The target is a bacterial peptidoglycan endopeptidase.

Target sequence: MELLKEYALSFIGVPYRWGGDDAILGYDCSGFIQELLKSCGEDPPEDQTAQKLYDHFEKKGRWNSLGLGALAFYGKDTTKISHVAMMLDGYRIIEAGGGGSTTIDLNAAAAQNAFIRVRLLKERKDLVAIIKPYYHAIGMI

Starting minibinder sequence: QSLEEEVEELTAPVGAERFGIVVSERDGEWRVNLIFLLRSREDARSRRARIRRDWTHSRRLHAILRRHLGSDAEVDVRVGAV

The predicted pose of the binder on its target:
Amino acid sequence: MELLKEYALSFIGVPYRWGGDDAILGYDCSGFIQELLKSCGEDPPEDQTAQKLYDHFEKKGRWNSLGLGALAFYGKDTTKISHVAMMLDGYRIIEAGGGGSTTIDLNAAAAQNAFIRVRLLKERKDLVAIIKPYYHAIGMI
Amino acid sequence: QSLEEEVEELTAPVGAERFGIVVSERDGEWRVNLIFLLRSREDARSRRARIRRDWTHSRRLHAILRRHLGSDAEVDVRVGAV
């Protein structure tokens, strides 16, 4: 788990990019979380939206388990998930945030202040669910 | 010698500040993620493609994994920075 935290933190400042799943060109919210899940072998197959990540883990994760590696899902309700982040501890998340469907390149990301960053779990008021994946992988610290 | 020690020794030329190996299983198959955290984000950006190319299909790496895990593994290589 400590390796997951170190790997996640290494992305701070990487730009947001709509539809992105690349460390050079950028990530969107779900693309970044998918990258972190891939690093520990817990990723769902194929590219995922925030909603698809929720749909996957709602039956395959531990609800209301806070802390490192828990996923925070934001939106209107469980059928309208619009954002996903990973918790670093009981109060903080790391996210690809500040962007949206118009954040299609580096200039837009800079203009919108959209990048990977650490925030408080409850800074947004639309938190819908917290679900921790079952981490089965053996990692080295 | 443990799996972690053998792989770290083999991959020492990468020169990572931190090395990690993550072993997981999906659908009866081993998946192995090698994680190299380099000195800087610029170093990681410039070297990521070469490091992934050098190690994803390395015959020596796969031989070590096969010996320790009992079967072939799917390897992915991830590069970040401290």

Every structure and change in binding described here comes from computation rather than measurement.

Problem: Do the binder mutations E4W/R18H/R41L improve complementarity with the target?

Solution: No, predicted binding worsens. The binder's Arg18 loses its salt bridge to target Glu6, and Leu41 cannot replace Arg41's hydrogen bonds to the target backbone at Ser10 and Ile12. These losses probably outweigh Trp4's new packing against target Ile141. The starting design remains the template, the best design so far, on which each step builds.

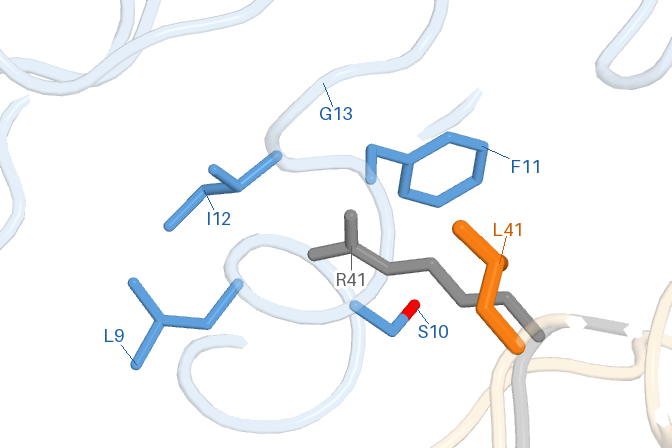
R41L near target residues Leu9 to Gly13, with the old side chain gray, the new one orange and the target blue. Dashes in these pictures mark polar contacts in a single prediction; a bond that most other predictions lack is treated as absent in the text.

Problem: How does the I21V variant bind compared with the template?

Solution: It is predicted to bind about equally well, so the template stays. This first-strand position loses a backbone hydrogen bond to target Met140, perhaps offset by binder Arg41 settling against target Gly13.

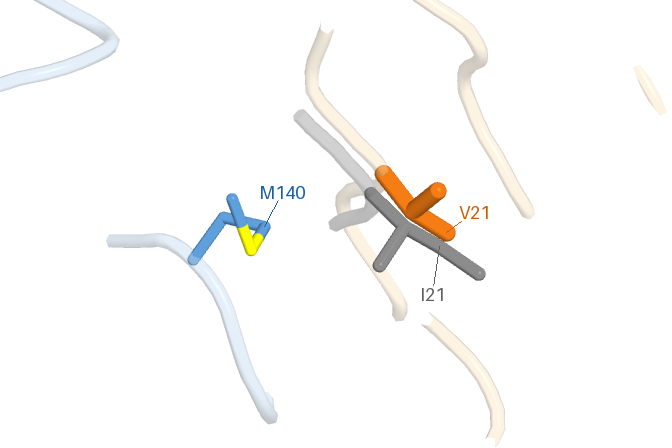
I21V beside target Met140.

Problem: Does L37H reduce binding?

Solution: Yes, modelled binding drops. Both side chains rest against target Glu6 and Tyr7 from the second strand, so the contacts alone don't explain it. Polar histidine may suit this helix face less than leucine does.

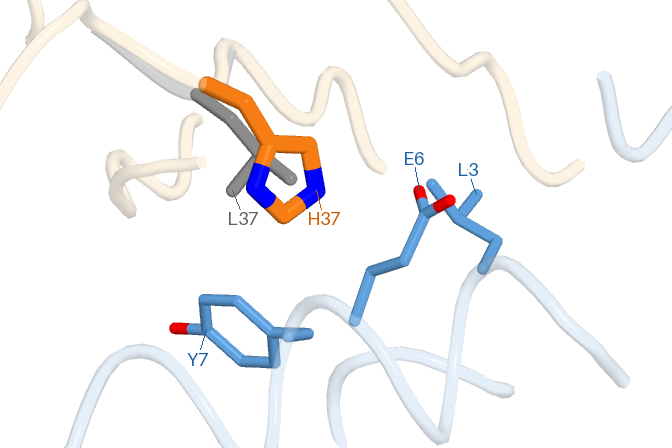
L37H with target Leu3, Glu6 and Tyr7.

Problem: Does E4Q/R31S/N33H improve the fit?

Solution: No, computed binding worsens. The binder's His33 keeps asparagine's contacts and Gln4 leans on target Met140, but short Ser31 loses arginine's salt bridge to target Asp43. Binder Arg26 loses its own bridge there too, making charge pairing the likely cost.

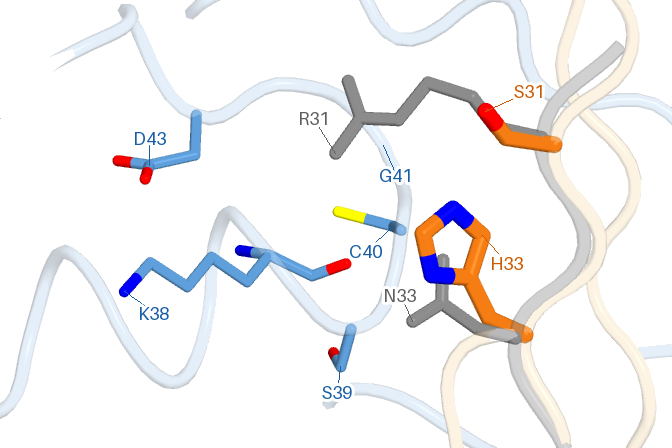
N33H and R31S near target Lys38 to Gly41 and Asp43.

Problem: How does E4R/I35W/A81G compare with the template?

Solution: It is expected to bind far more weakly, and no reliable bound arrangement emerges. The binder's Ile35, on the second strand, sits against target Leu3 and Tyr7, where tryptophan may be too bulky, though this step doesn't isolate that mutation.

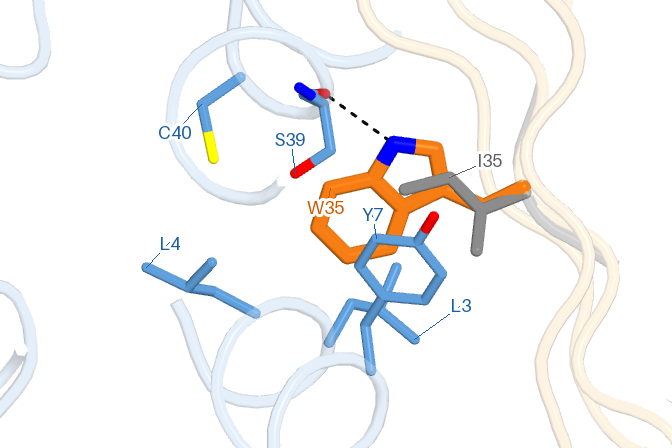
I35W among target Leu3, Leu4, Tyr7, Ser39 and Cys40.

Problem: Does R41K/R78H weaken binding?

Solution: No, predicted binding increases, and both mutations join the template. On the third strand, His78 keeps arginine's packing against target Tyr7, Lys38 and Ser39, with a hydrogen bond replacing the salt bridge to Glu35. The binder's Lys41 still hydrogen-bonds to the backbone of target Ile12, its Asp76 gains a salt bridge to target Lys38, and its Ile35 and Leu37 pack more widely. The smaller side chains may let the sheet sit closer.

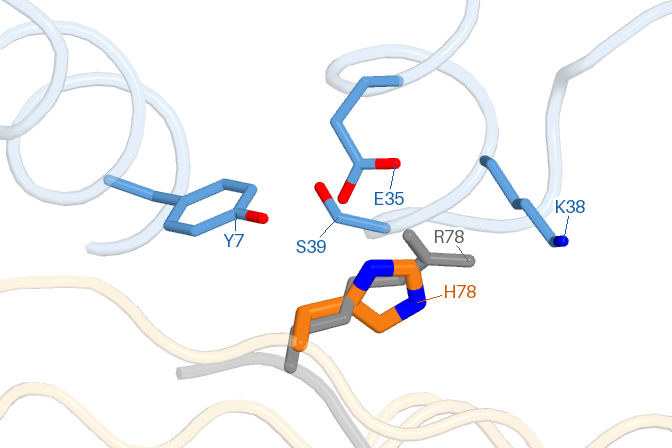
R78H with target Tyr7, Glu35, Lys38 and Ser39.

Problem: Does A49V/R52K/A81S improve complementarity?

Solution: Yes, modelled binding improves, and all three carry forward. The contacts offer little explanation: in the binder's second helix, Val49 only grazes target Ile24 and Lys52 finds no lasting partner, while Ser81 stays as marginal as alanine.

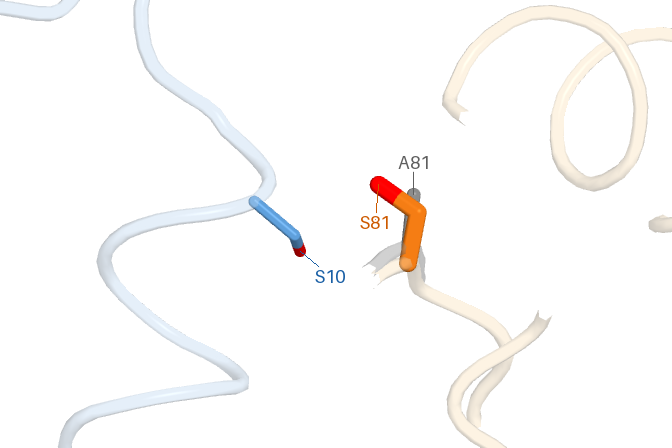
A81S beside target Ser10.

Problem: How well does the V22I/L37K/R48A variant bind?

Solution: Far more weakly than the template, by prediction, with no dependable placement on the target. In the template, Val22 meets target Cys40 and Met140, Leu37 meets target Leu3, Glu6 and Tyr7, and Arg48 meets target Ala23. Putting a charge in leucine's place is a plausible culprit, but any of the three could contribute.

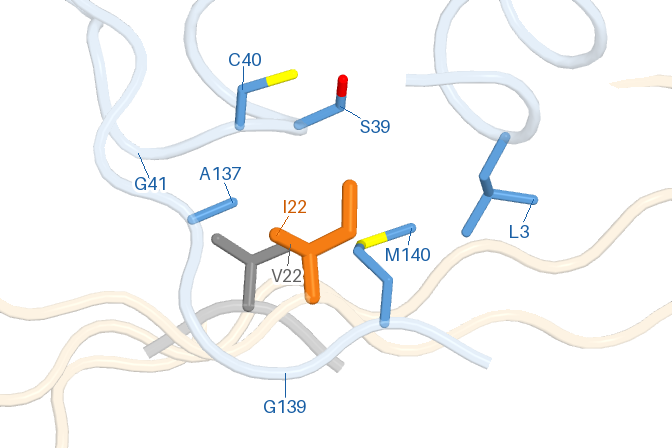
V22I amid target residues including Cys40, Ala137 and Met140.

Problem: Does S24Q/I35Y reduce binding?

Solution: Yes, computed binding falls sharply, and the complex becomes uncertain. The binder's Ser24 only skims the target, whereas Ile35 nestles against target Leu3, Tyr7 and Ser39. A second setback with a large aromatic here suggests limited room, although neither was tested alone.

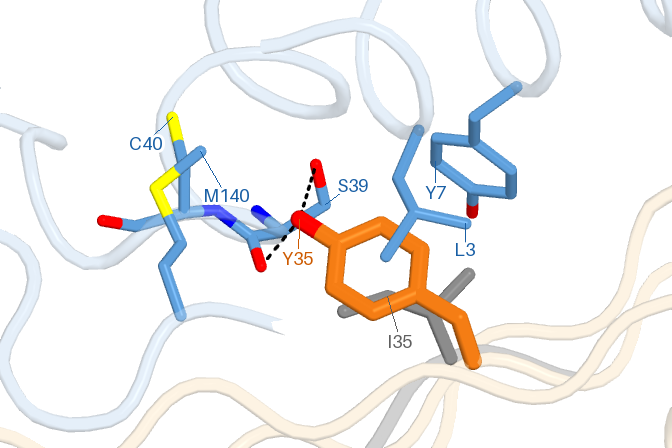
I35Y among target Leu3, Tyr7, Ser39, Cys40 and Met140.

Problem: Does H78T make a better match with the target?

Solution: No, predicted binding is much worse, with no convincing bound structure. Threonine is probably too short to reproduce histidine's packing across target Tyr7, Lys38 and Ser39 and its hydrogen bond to Glu35.

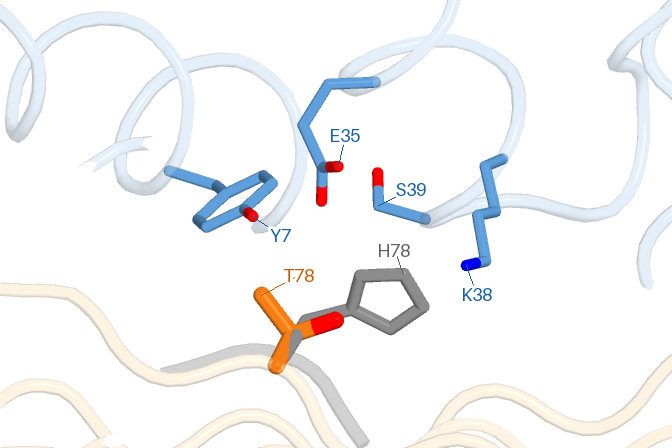
H78T with target Tyr7, Glu35, Lys38 and Ser39.

Problem: How does R18I bind relative to the template?

Solution: It is modelled as binding far more weakly. Isoleucine cannot form the salt bridge to target Glu6, and the binder shifts. Its Phe19 and Trp30 find new packing, but its Arg26 and Asn33 lose hydrogen bonds to the target backbone, suggesting that Arg18 helps position the whole sheet.

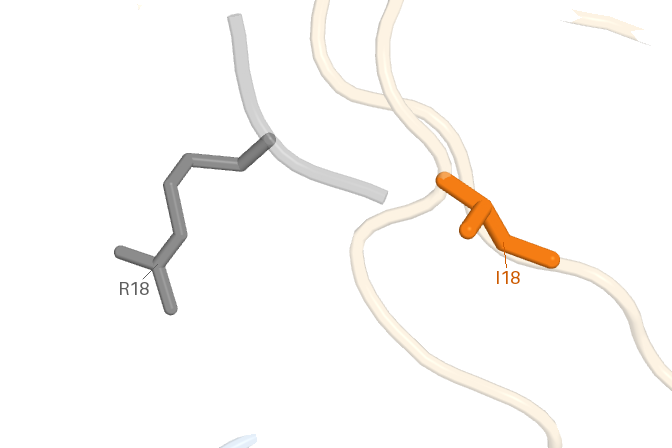
R18I, with the old binder laid onto the new pose and no target residue close enough to draw.

Problem: Does R26Q/N33I weaken binding?

Solution: Yes, predicted binding drops steeply. On the first strand, Gln26 loses arginine's salt bridge and backbone hydrogen bond to target Asp43, plus its packing against Pro45. Binder Ile33 still meets target Ser39 but cannot hydrogen-bond to the Lys38 backbone. Either mutation could be responsible.

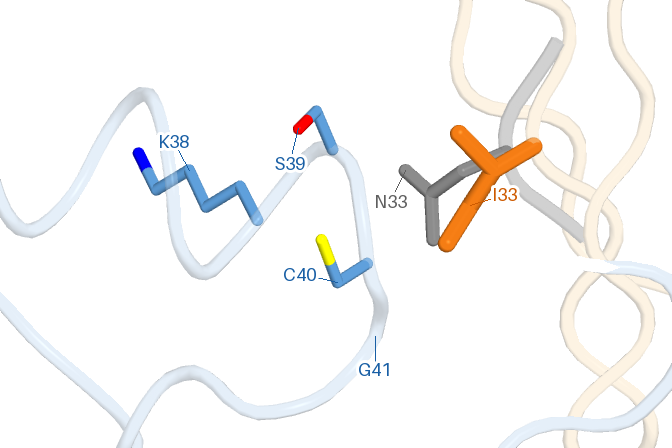
N33I beside target Lys38, Ser39, Cys40 and Gly41.

Problem: Does R18E improve complementarity?

Solution: No, computed binding worsens. The salt bridge to target Glu6 gives way to neighbouring negative charges, which presumably repel. Together with R18I, this points to a need for positive charge here.

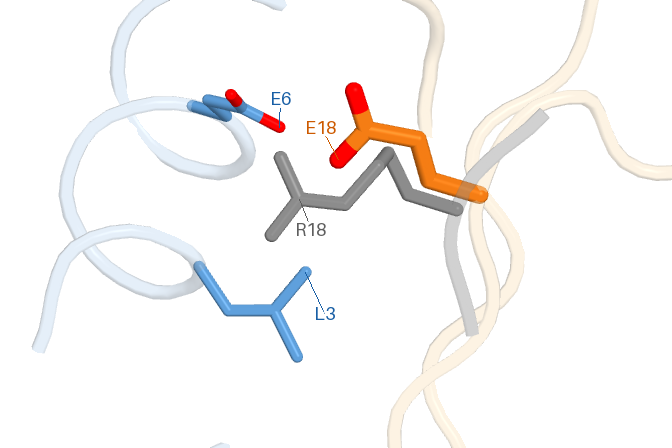
R18E near target Leu3 and Glu6.

Problem: How does the N33Q variant compare with the template?

Solution: It is predicted to bind more tightly and becomes the template. On the second strand, the longer amide trades a hydrogen bond to the backbone of target Lys38 for packing against that residue, while still touching Ser39. Binder Val22 gains contact with target Ala137 and Ile138. The added packing may outweigh the losses, which include binder Val23's backbone hydrogen bond to target Ile138.

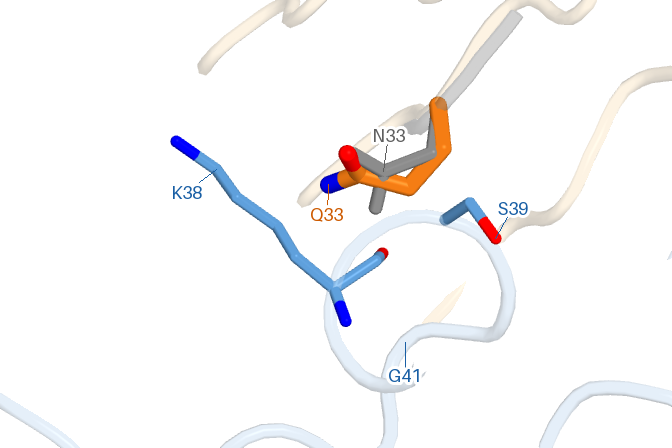
N33Q with target Lys38, Ser39 and Gly41.

Problem: Does R31Y reduce binding?

Solution: Yes, modelled binding falls greatly. Tyrosine finds no stable partner from this second-strand position, and target Asp43 loses its salt bridges to both Arg31 and Arg26 of the binder. As in the step containing R31S, Arg31 appears to help hold its neighbour in place.

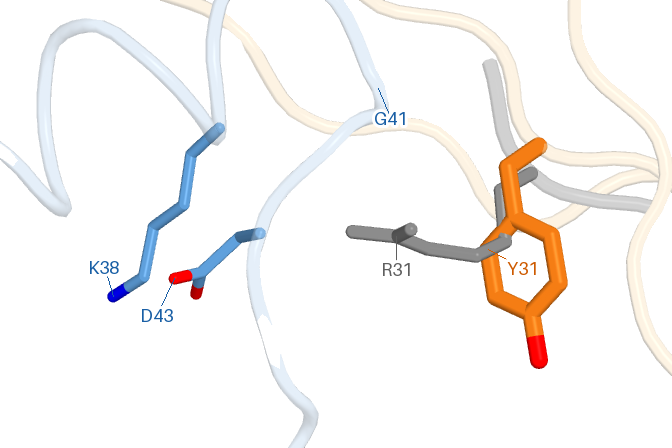
R31Y near target Lys38, Gly41 and Asp43.

Problem: Does Q33R improve the fit?

Solution: No, binding is expected to be far worse. Arginine restores the hydrogen bond to the backbone of target Lys38, but binder Arg26 loses its bridge to target Asp43 and its contact with Pro45, and binder Val22 leaves target Ile138. Another long, positive side chain may disturb the nearby arginines.

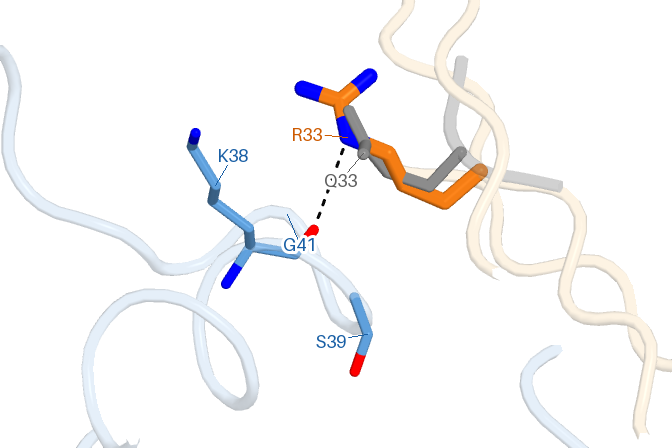
Q33R with target Lys38, Ser39 and Gly41.

The best design overall carries N33Q/R41K/A49V/R52K/R78H/A81S and is predicted to bind far better than the start, with a confidently modelled interface.

Final sequence: QSLEEEVEELTAPVGAERFGIVVSERDGEWRVQLIFLLRSKEDARSRRVRIKRDWTHSRRLHAILRRHLGSDAEVDVHVGSV

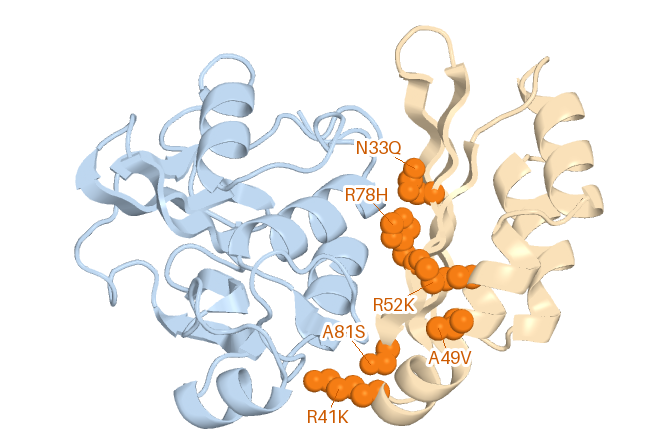
The whole final complex, with the target pale blue, the binder pale orange and side chains that differ from the start as orange spheres.

The predictions favor a binder sheet that pairs charges around a snugly packed center. The binder's Arg18 answers target Glu6, its Arg26 and Arg31 share target Asp43, and its Asp76 meets target Lys38. Compact hydrophobic side chains do the packing: Val22 against target Cys40, Ala137 and Ile138, and Ile35 and Leu37 against the target helix bearing Leu3 and Tyr7. Medium-sized polar residues, Gln33 and His78, suit the surface around target Lys38 and Ser39, with His78 also reaching target Glu35, while binder Lys41 donates a hydrogen bond to the backbone of target Ile12.

The same predictions argue against replacing the binder's arginines at 18 and 31, and against histidine at 37, arginine at 33 or threonine at 78. With less certainty, because those mutations came alongside others, they also discourage losing Arg26, placing lysine at 37 or putting a large aromatic at 35.